# Side-chain changes in an antibody Fv against histone H1

The target was histone H1 from the Bacteroidota/Chlorobiota group, possibly a single domain of it: MKKSEIELNRYQELLQMVKSFETNFINFYKKGNKSAGVKLRKNMQTIRAYAKSIRFEVQDIRKNKVGIKTKKKNKGQISIFQ

The starting Fv, numbered sequentially along each chain, was: VH: QVQLQQSDAELVKPGASVKISCKASGYPFTRHHIHWAKQKPEQGLEWIGYIIIAPGWAKYNEKFKGKATLTADKSSSTAYMQLNSLTSEDSAVYFCKREYGDHWGQGTTLTVSS VL: DIQMTQSPASLSVSVGETVTITCRASENIKNALAWYQQKQGKSPQLLVYAADDLADGVPSRFSGSGSGTQYSLKINSLQSEDFGSYYCQHSYTTSRTFGGGTRLEIK

A model of the two together, with the target as the first chain:
């Protein structure tokens, strides 16, 4: 996990979340299915909620930058995702 | 201080459904995903999926799609896993785990018996 | 999904011996690998994370190594409390696949 912090886990989670919405996009924009629009708006709320969570996480990590750097000095210290 | 407390063991009949709970304490519940794993007797660990608490969005191991449903109740800081259409193959110990850190629930034993 | 192939499936060894358990990933997981120990009837416990970082409180006789697709857990001078099951798990993607496990038994 610590060395995998440079992995794009949050990026991949967002990507997979957006991919899971594809059918609703197609049904609404290509096929004109009005009920798909309701589902699509809900999908956007899901992204919004997670984006807010990530912004909060990034801010917490920035406030604790010394903890990230101290990983190299103090093996076993919690990384930015521990 | 971080604790994940799972619900008690269950004995159920084939075809039923069960909902296993995982109550979190000692940290802000919406900050960390909750993962679930299955372990049949004398067998290895299988990853079931996780739930991202804030949006309530879950990702599943393909093997468990349709079998497991992951939810969370933010007001009670509790994650849930529902298992449907139970068979003897679902008899196992089920664990919840917080994504960040070494924090596991104690396990919930499910026995599916006729 | 990334498959994790763990070997051996079981070992019968004596106290004091040195043991090596291996995991092979089906693709490069860039050191995003953890090792867990599980005693019978208990939850798994983290031994190693990020391939080679020991978790807090883990004895120094445990060490992790490897990179790319090949990773190992080494237990030097095995103690009686080290018997149990061991699992690798990757965290490189949003999936968290476990290896098949290794049961370590007293010879």
């Amino acid at each position: 996990m610590k060395k995998s912090e440079i992995e794009l886990n949050r990026y991949q989670e967002l990507l997979q979340m957006v991919k899971s919405f594809e059918t609703n996009f197609i049904n609404f924009y290509k096929k004109g299915n009005k009920s798909a629009g309701v589902k699509l708006r809900k999908n956007m709320q899901t992204i919004r909620a997670y984006a807010k969570s990530i912004r909060f996480e990034v801010q917490d990590i920035r406030k604790n930058k010394v903890g990230i750097k101290t990983k190299k000095k103090n093996k076993g210290q919690i990384s930015i995702f521990q | 201080q971080v604790q994940l407390q799972q619900s008690d063991a269950e004995l159920v009949k084939p075809g039923a459904s069960v909902k296993i709970s995982c109550k979190a304490s000692g940290y802000p519940f919406t900050r960390h995903h909750i993962h679930w794993a299955k372990q049949k007797p004398e067998q290895g660990l299988e990853w079931i999926g996780y739930i991202i608490i804030a949006p309530g969005w879950a990702k599943y191991n393909e093997k468990f799609k349709g079998k497991a449903t992951l939810t969370a109740d933010k007001s009670s800081s509790t994650a849930y896993m529902q298992l449907n259409s139970l068979t003897s193959e679902d008899s196992a110990v089920y664990f919840c785990k917080r994504e960040y850190g070494d924090h596991w629930g104690q396990g919930t034993t499910l026995t599916v018996s006729s | 999904d990334i498959q994790m192939t763990q070997s051996p499936a079981s070992l019968s060894v004596s106290v004091g011996e040195t043991v090596t358990i291996t995991c092979r990933a089906s693709e490069n997981i860039k050191n995003a690998l953890a090792w867990y120990q599980q005693k019978q009837g208990k939850s798994p416990q983290l031994l190693v994370y990020a391939a080679d970082d020991l978790a807090d409180g883990v004895p120094s006789r445990f060490s992790g190594s490897g990179s790319g697709t090949q990773y190992s857990l080494k237990i030097n001078s095995l103690q009686s409390e080290d018997f149990g099951s061991y699992y690798c798990q990757h965290s490189y993607t949003t999936s968290r696949t476990f290896g098949g496990g290794t049961r370590l038994e007293i010879k």

All structures and binding outcomes described here were predicted by computation, and none was measured in an experiment.

## 1. VH H33E, VL S91H and VL T94H

The first mutant combined VH H33E with VL S91H and T94H, and its predicted binding was much weaker than the starting design's. Originally, VH H33 hydrogen-bonded to target E13 and lay against target Y50. VL T94 rested on target Q12, E13 and Q16, while VL S91 grazed target N9.

The mutant could not be placed reliably. A glutamate facing target E13 may have been repelled, although the bulkier VL histidines could also have interfered. The starting design remained the parent.

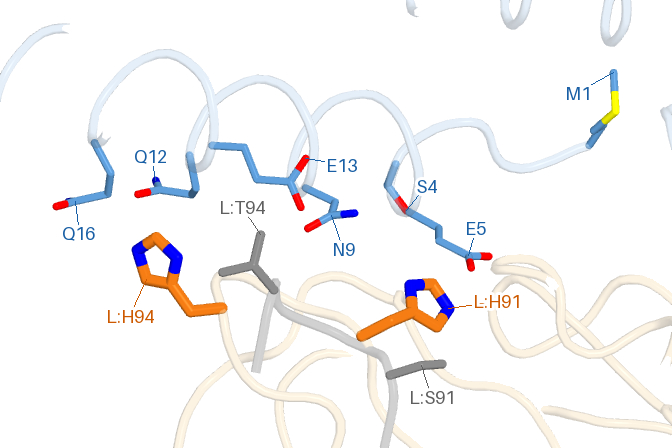
VL T94H and S91H near target N9, Q12, E13 and Q16, with old side chains gray, new ones orange and target residues blue. These views use one predicted model apiece and draw its polar contacts as dashes; only those that persist from model to model count as bonds in the text.

## 2. VH R31T and VH K59H

With VH R31T and K59H, predicted binding was much weaker. In the parent, VH R31 formed a salt bridge with target D60 and leaned on target F56, and VH K59 hydrogen-bonded to target Q16.

No dependable binding geometry emerged. Both replacements were shorter and gave up a full positive charge, so lost reach or attraction was a plausible cause. Neither was kept.

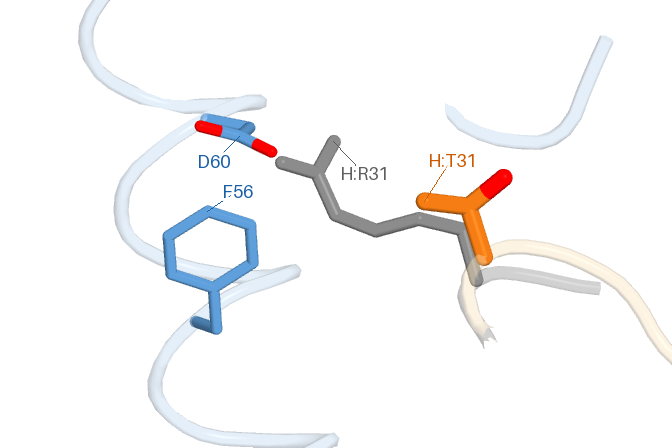
An overlay showing VH R31T beside target F56 and D60.

## 3. VH H33N, VL Y49T and VL D53E

Combining VH H33N with VL Y49T and D53E made predicted binding stronger. VH N33 kept the hydrogen bond to target E13 but lost histidine's contact with target Y50, suggesting that a small neutral donor sufficed opposite this carboxylate. The framework change, VL Y49T, traded packing against target Q82 for a faint touch on target M1. VL D53 had grazed target K71, whereas VL E53 had no consistent partner.

The Fv shifted, gaining a hydrogen bond from the VH R31 backbone to target R10 and losing the salt bridge between VH E99 and that arginine. These contacts did not clearly explain the gain. All three changes were carried into the new parent.

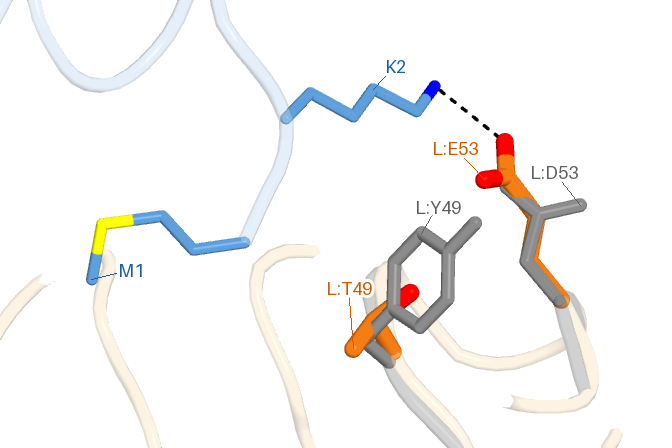
An overlay showing VL Y49T and D53E with target M1 and K2.

## 4. VH R31V and VH A54V

VH R31V and A54V together gave much weaker predicted binding. VH V31 retained the backbone hydrogen bond to target R10 and lay against target F56 and E57, but could not form the salt bridge with target D60. VH V54, like the alanine before it, only skimmed the surface around target Y50.

The Fv also bound in a different orientation, which made the two effects hard to separate. The parent was retained.

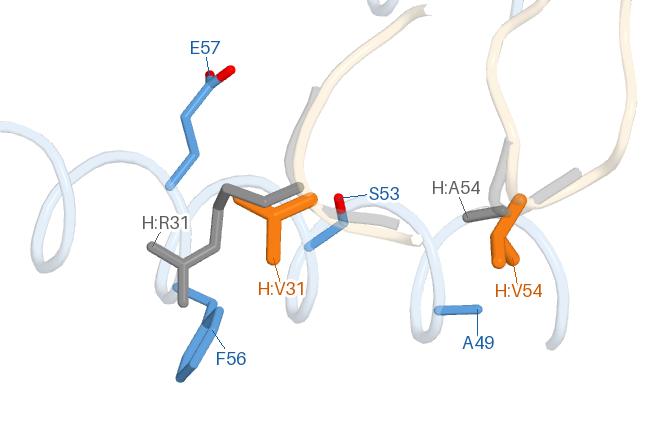
An overlay showing VH R31V and A54V with target A49, S53, F56 and E57.

## 5. VH H32F and VH P55E

The next mutant carried VH H32F and P55E, and predicted binding was far weaker. VH H32 had only brushed target I6, while VH P55 sat against target T46 and Y50.

The mutant's position on the target was uncertain. Pressing a carboxylate against this uncharged patch could have cost it water without supplying a countercharge, though the new phenylalanine might also have disturbed CDR-H1. Both changes were dropped.

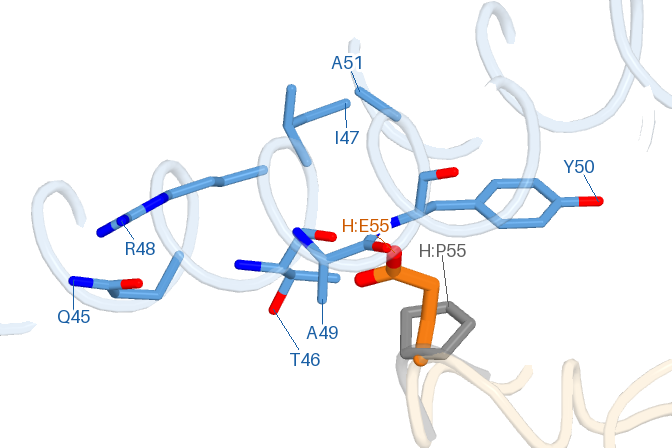
An overlay showing VH P55E near target T46, A49 and Y50.

## 6. VH R31N, VH P55K and VH W57F

For VH R31N, P55K and W57F, predicted binding was much weaker than the parent's. VH W57 had covered target Q16, M17 and T46 and hydrogen-bonded to target S20.

With no trustworthy complex to inspect, chemistry offered several explanations. Phenylalanine lacked tryptophan's hydrogen-bond donor, asparagine could not form a salt bridge with target D60, and lysine brought charge to where proline had met target T46 and Y50. The parent stayed in place.

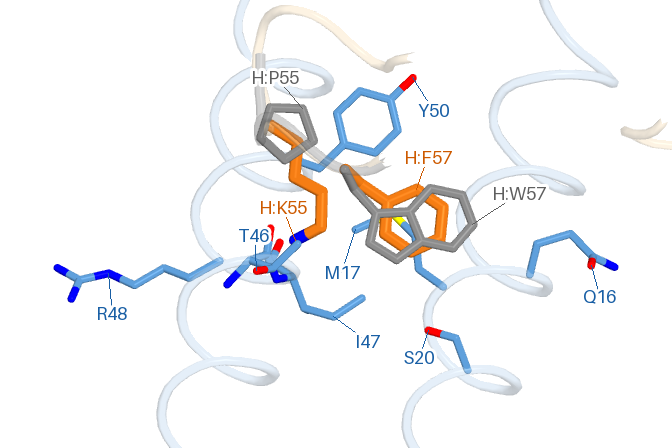
An overlay showing VH W57F and P55K among target Q16, M17, S20, T46 and Y50.

## 7. VH W57M, VH Y100K and VL T94V

Introducing VH W57M, VH Y100K and VL T94V left predicted binding far weaker. In the parent, VH Y100 rested on target I6, and VL T94 on target Q12 and E13.

The new contacts could not be established. Methionine offered neither tryptophan's flat face nor its donor for target S20, making it a reasonable suspect, although its effect was not isolated. None of the changes was retained.

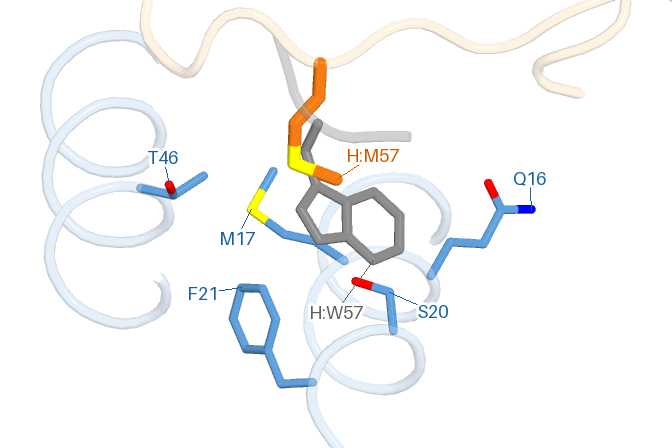
VH W57M with target Q16, M17, S20, F21 and T46.

## 8. VH A54V and VH P55A

Pairing VH A54V with P55A made predicted binding much stronger. VH V54 packed against target Y50 and S53, which alanine had scarcely reached. VH A55 sat more loosely than proline, just touching target M17, T46, A49 and Y50.

As the Fv shifted, VH W57 reached target F21, VH Y50 met target E13, and VH K59 met target Q16. VH R31 lost its bonds to target R10 and D60, and VH I52 left target E13.

Mutant 4 had also carried VH A54V, so the valine's value apparently depended on its context. Removing the rigid proline may have let CDR-H2 settle against the target helices. This mutant became the parent.

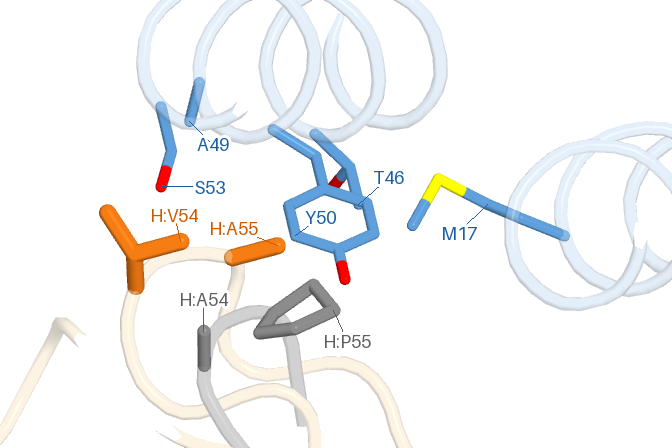
VH P55A and A54V beside target M17, T46, A49, Y50 and S53.

## 9. VH V54F and VH Y100H

VH V54F and Y100H produced much weaker predicted binding. The phenylalanine lay against target A49, K52, S53 and F56, giving up valine's packing on target Y50. VH Y100 had rested on target L8, whereas histidine only grazed target R10 and F81.

VH R31 regained its salt bridge, but VH W57 lost its packing against target S20 and F21. The large ring at VH 54 may have levered the loop out of place, with the looser CDR-H3 contact adding to the cost. The parent was unchanged.

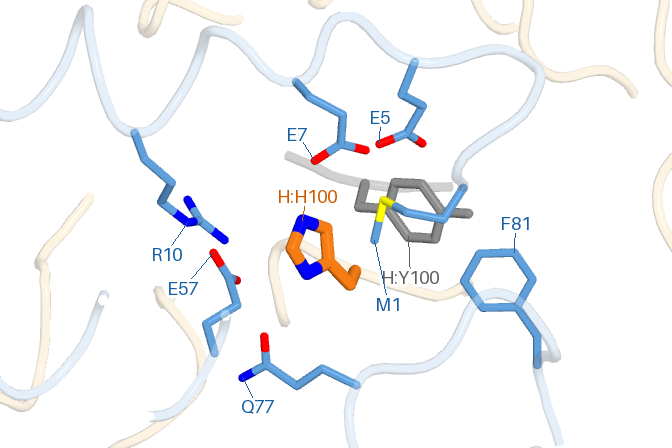
VH Y100H with nearby target residues, including E5, R10 and F81.

## 10. VH Y100R and VL T94P

With VH Y100R and VL T94P, predicted binding was stronger. Arginine preserved the contact with target L8 and added packing and a salt bridge with target E5. Its long hydrocarbon stem and charged tip seemed well suited to a leucine lying near a glutamate.

VL P94 kept threonine's contacts with target Q12 and E13 and extended them to target N9 and Q16. The Fv moved, and VL S95 gained a hydrogen bond to target Q16. Either change could have driven the gain, and both passed into the new parent.

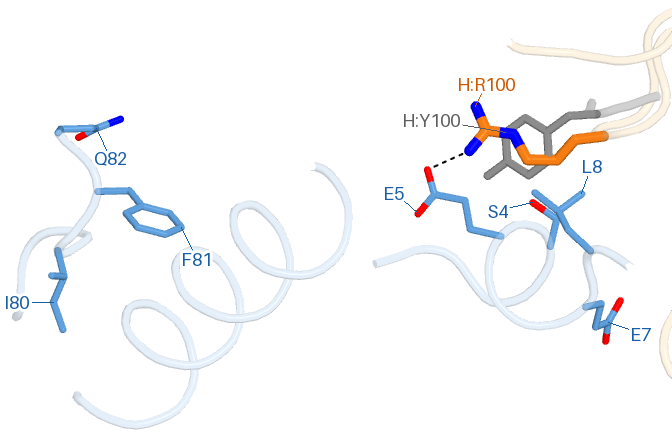
VH Y100R with nearby target residues, including E5, E7 and L8.

## 11. VH Y50F and VL Y92E

After VH Y50F and VL Y92E, predicted binding was about the same. VH F50 still lay against target E13 but lacked the hydroxyl to hydrogen-bond with target Q16. VL E92 only brushed target N9, to which the VL Y92 backbone had bonded.

VL S95 also lost its bond to target Q16, while VL T49 gained contact with target S4. The lost hydrogen bonds apparently contributed little or were compensated. The parent was kept.

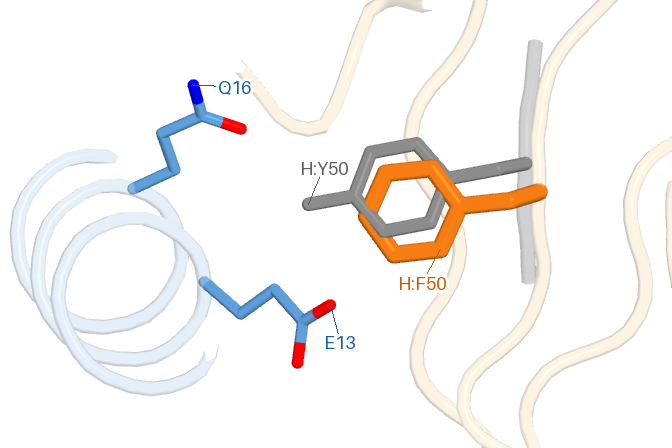
VH Y50F beside target E13 and Q16.

## 12. VH V54N, VL Y92L and VL R96K

The combination of VH V54N with VL Y92L and R96K gave weaker predicted binding. Asparagine replaced valine's packing on target Y50 and S53 with a hydrogen bond to that serine, perhaps a poor exchange for nonpolar contact with an aromatic ring.

VL also loosened around target N9 as the Fv shifted: VL L92 lacked the backbone hydrogen bond, VL K96 lost arginine's light touch, and VL P94 no longer packed there. The changes were discarded.

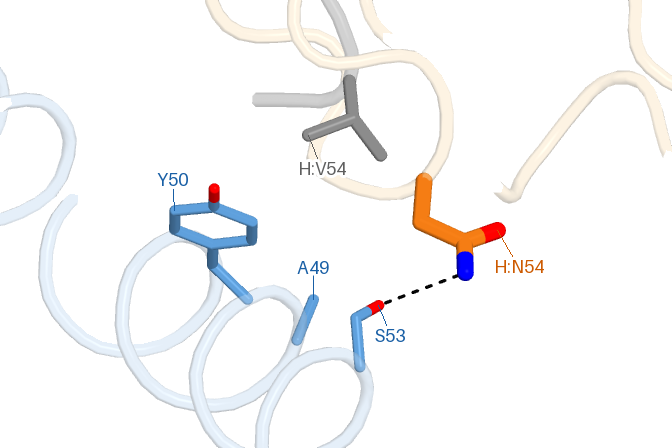
VH V54N beside target A49, Y50 and S53.

## 13. VH I52L and VH R100S

When VH I52L accompanied R100S, predicted binding became much weaker. Leucine maintained the contact with target Y50 and added one with target E13. Serine, however, found no steady partner, giving up the salt bridge with target E5 and the packing on target L8. Neighboring VH E99 lost its hold on that leucine too.

The CDR-H3 losses seemed the likelier cause, and a new salt bridge from VL E53 to target K2 did not rescue the mutant. The parent stood.

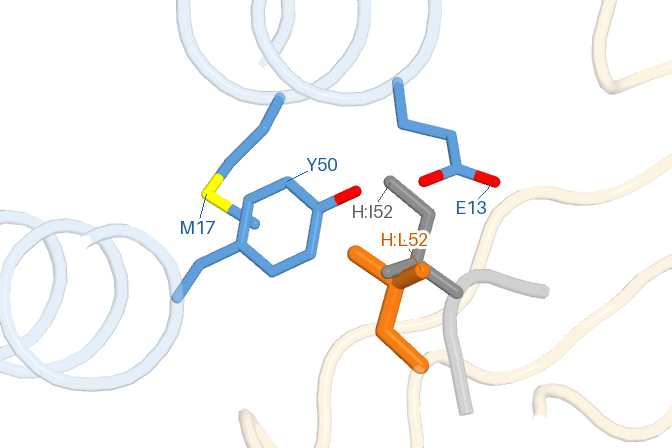
VH I52L with target E13, M17 and Y50.

## 14. VH R31Y, VH A55E and VL R96L

A mutant bearing VH R31Y, VH A55E and VL R96L showed far weaker predicted binding. In this parent, VH R31 again formed a salt bridge with target D60, VH A55 skimmed the patch around target T46 and Y50, and VL R96 grazed target N9.

No reliable placement was found. As in mutant 5, glutamate at VH 55 may have suited that patch poorly, and removing two arginines could have reduced attraction to the site's acidic residues. Nothing was carried forward.

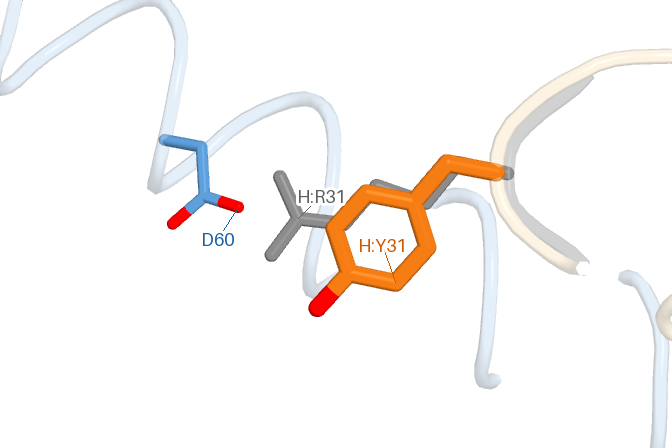
An overlay showing VH R31Y beside target D60.

## 15. VH W57D and VL Y92S

VH W57D with VL Y92S resulted in much weaker predicted binding. Tryptophan had spanned target Q16, M17, S20, F21 and T46, whereas aspartate scarcely reached target M17. VL S92 lacked the parent's backbone hydrogen bond to target N9.

The Fv shifted, and VH N33 lost its bond to target E13. Since mutant 11 had tolerated a replacement at VL 92, losing the broad indole surface was probably the main cost. The parent was retained.

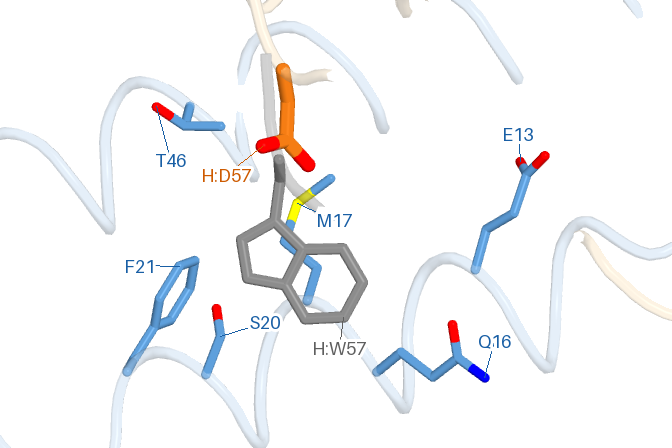
VH W57D with target E13, Q16, M17, S20, F21 and T46.

## The final design and what the predictions favored

Mutant 10 was the best design overall, with much stronger predicted binding than the start. It carried VH H33N, A54V, P55A and Y100R, together with VL Y49T, D53E and T94P.

Its sequence was: VH: QVQLQQSDAELVKPGASVKISCKASGYPFTRHNIHWAKQKPEQGLEWIGYIIIVAGWAKYNEKFKGKATLTADKSSSTAYMQLNSLTSEDSAVYFCKRERGDHWGQGTTLTVSS VL: DIQMTQSPASLSVSVGETVTITCRASENIKNALAWYQQKQGKSPQLLVTAADELADGVPSRFSGSGSGTQYSLKINSLQSEDFGSYYCQHSYTPSRTFGGGTRLEIK

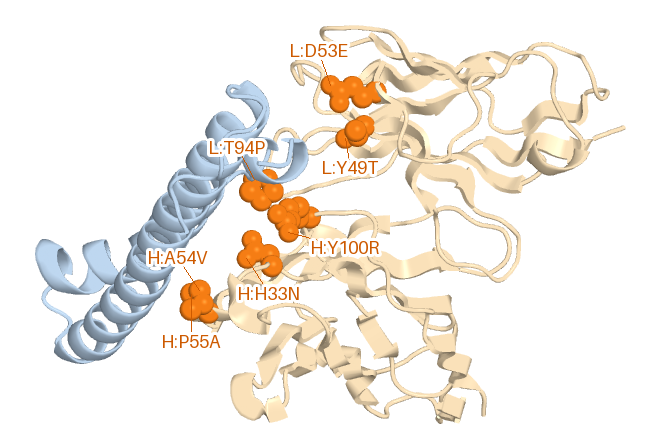
The final complex, with the target pale blue, the Fv pale orange and side chains that differ from the start as orange spheres.

Because changes always came in groups, the preferences at individual positions remained inferences. In CDR-H2, the predictions favored tryptophan at VH 57 across target Q16, M17, S20, F21 and T46. They also favored a compact nonpolar residue at VH 54 against target Y50 and S53, paired with a small, uncharged one at VH 55.

Around that core, they favored arginine at VH 100 for target E5 and L8, a neutral hydrogen-bond donor at VH 33 for target E13, and proline at VL 94 against target N9, Q12, E13 and Q16. Every mutant that replaced VH R31 had much weaker predicted binding, although its salt bridge with target D60 came and went. The VH Y50 hydroxyl and the VL Y92 ring appeared more dispensable.

The predictions disfavored combinations that shrank VH W57, put charge at VH 55, placed an acid at VH 33, shortened VH R100, or made VH 54 bulky or polar.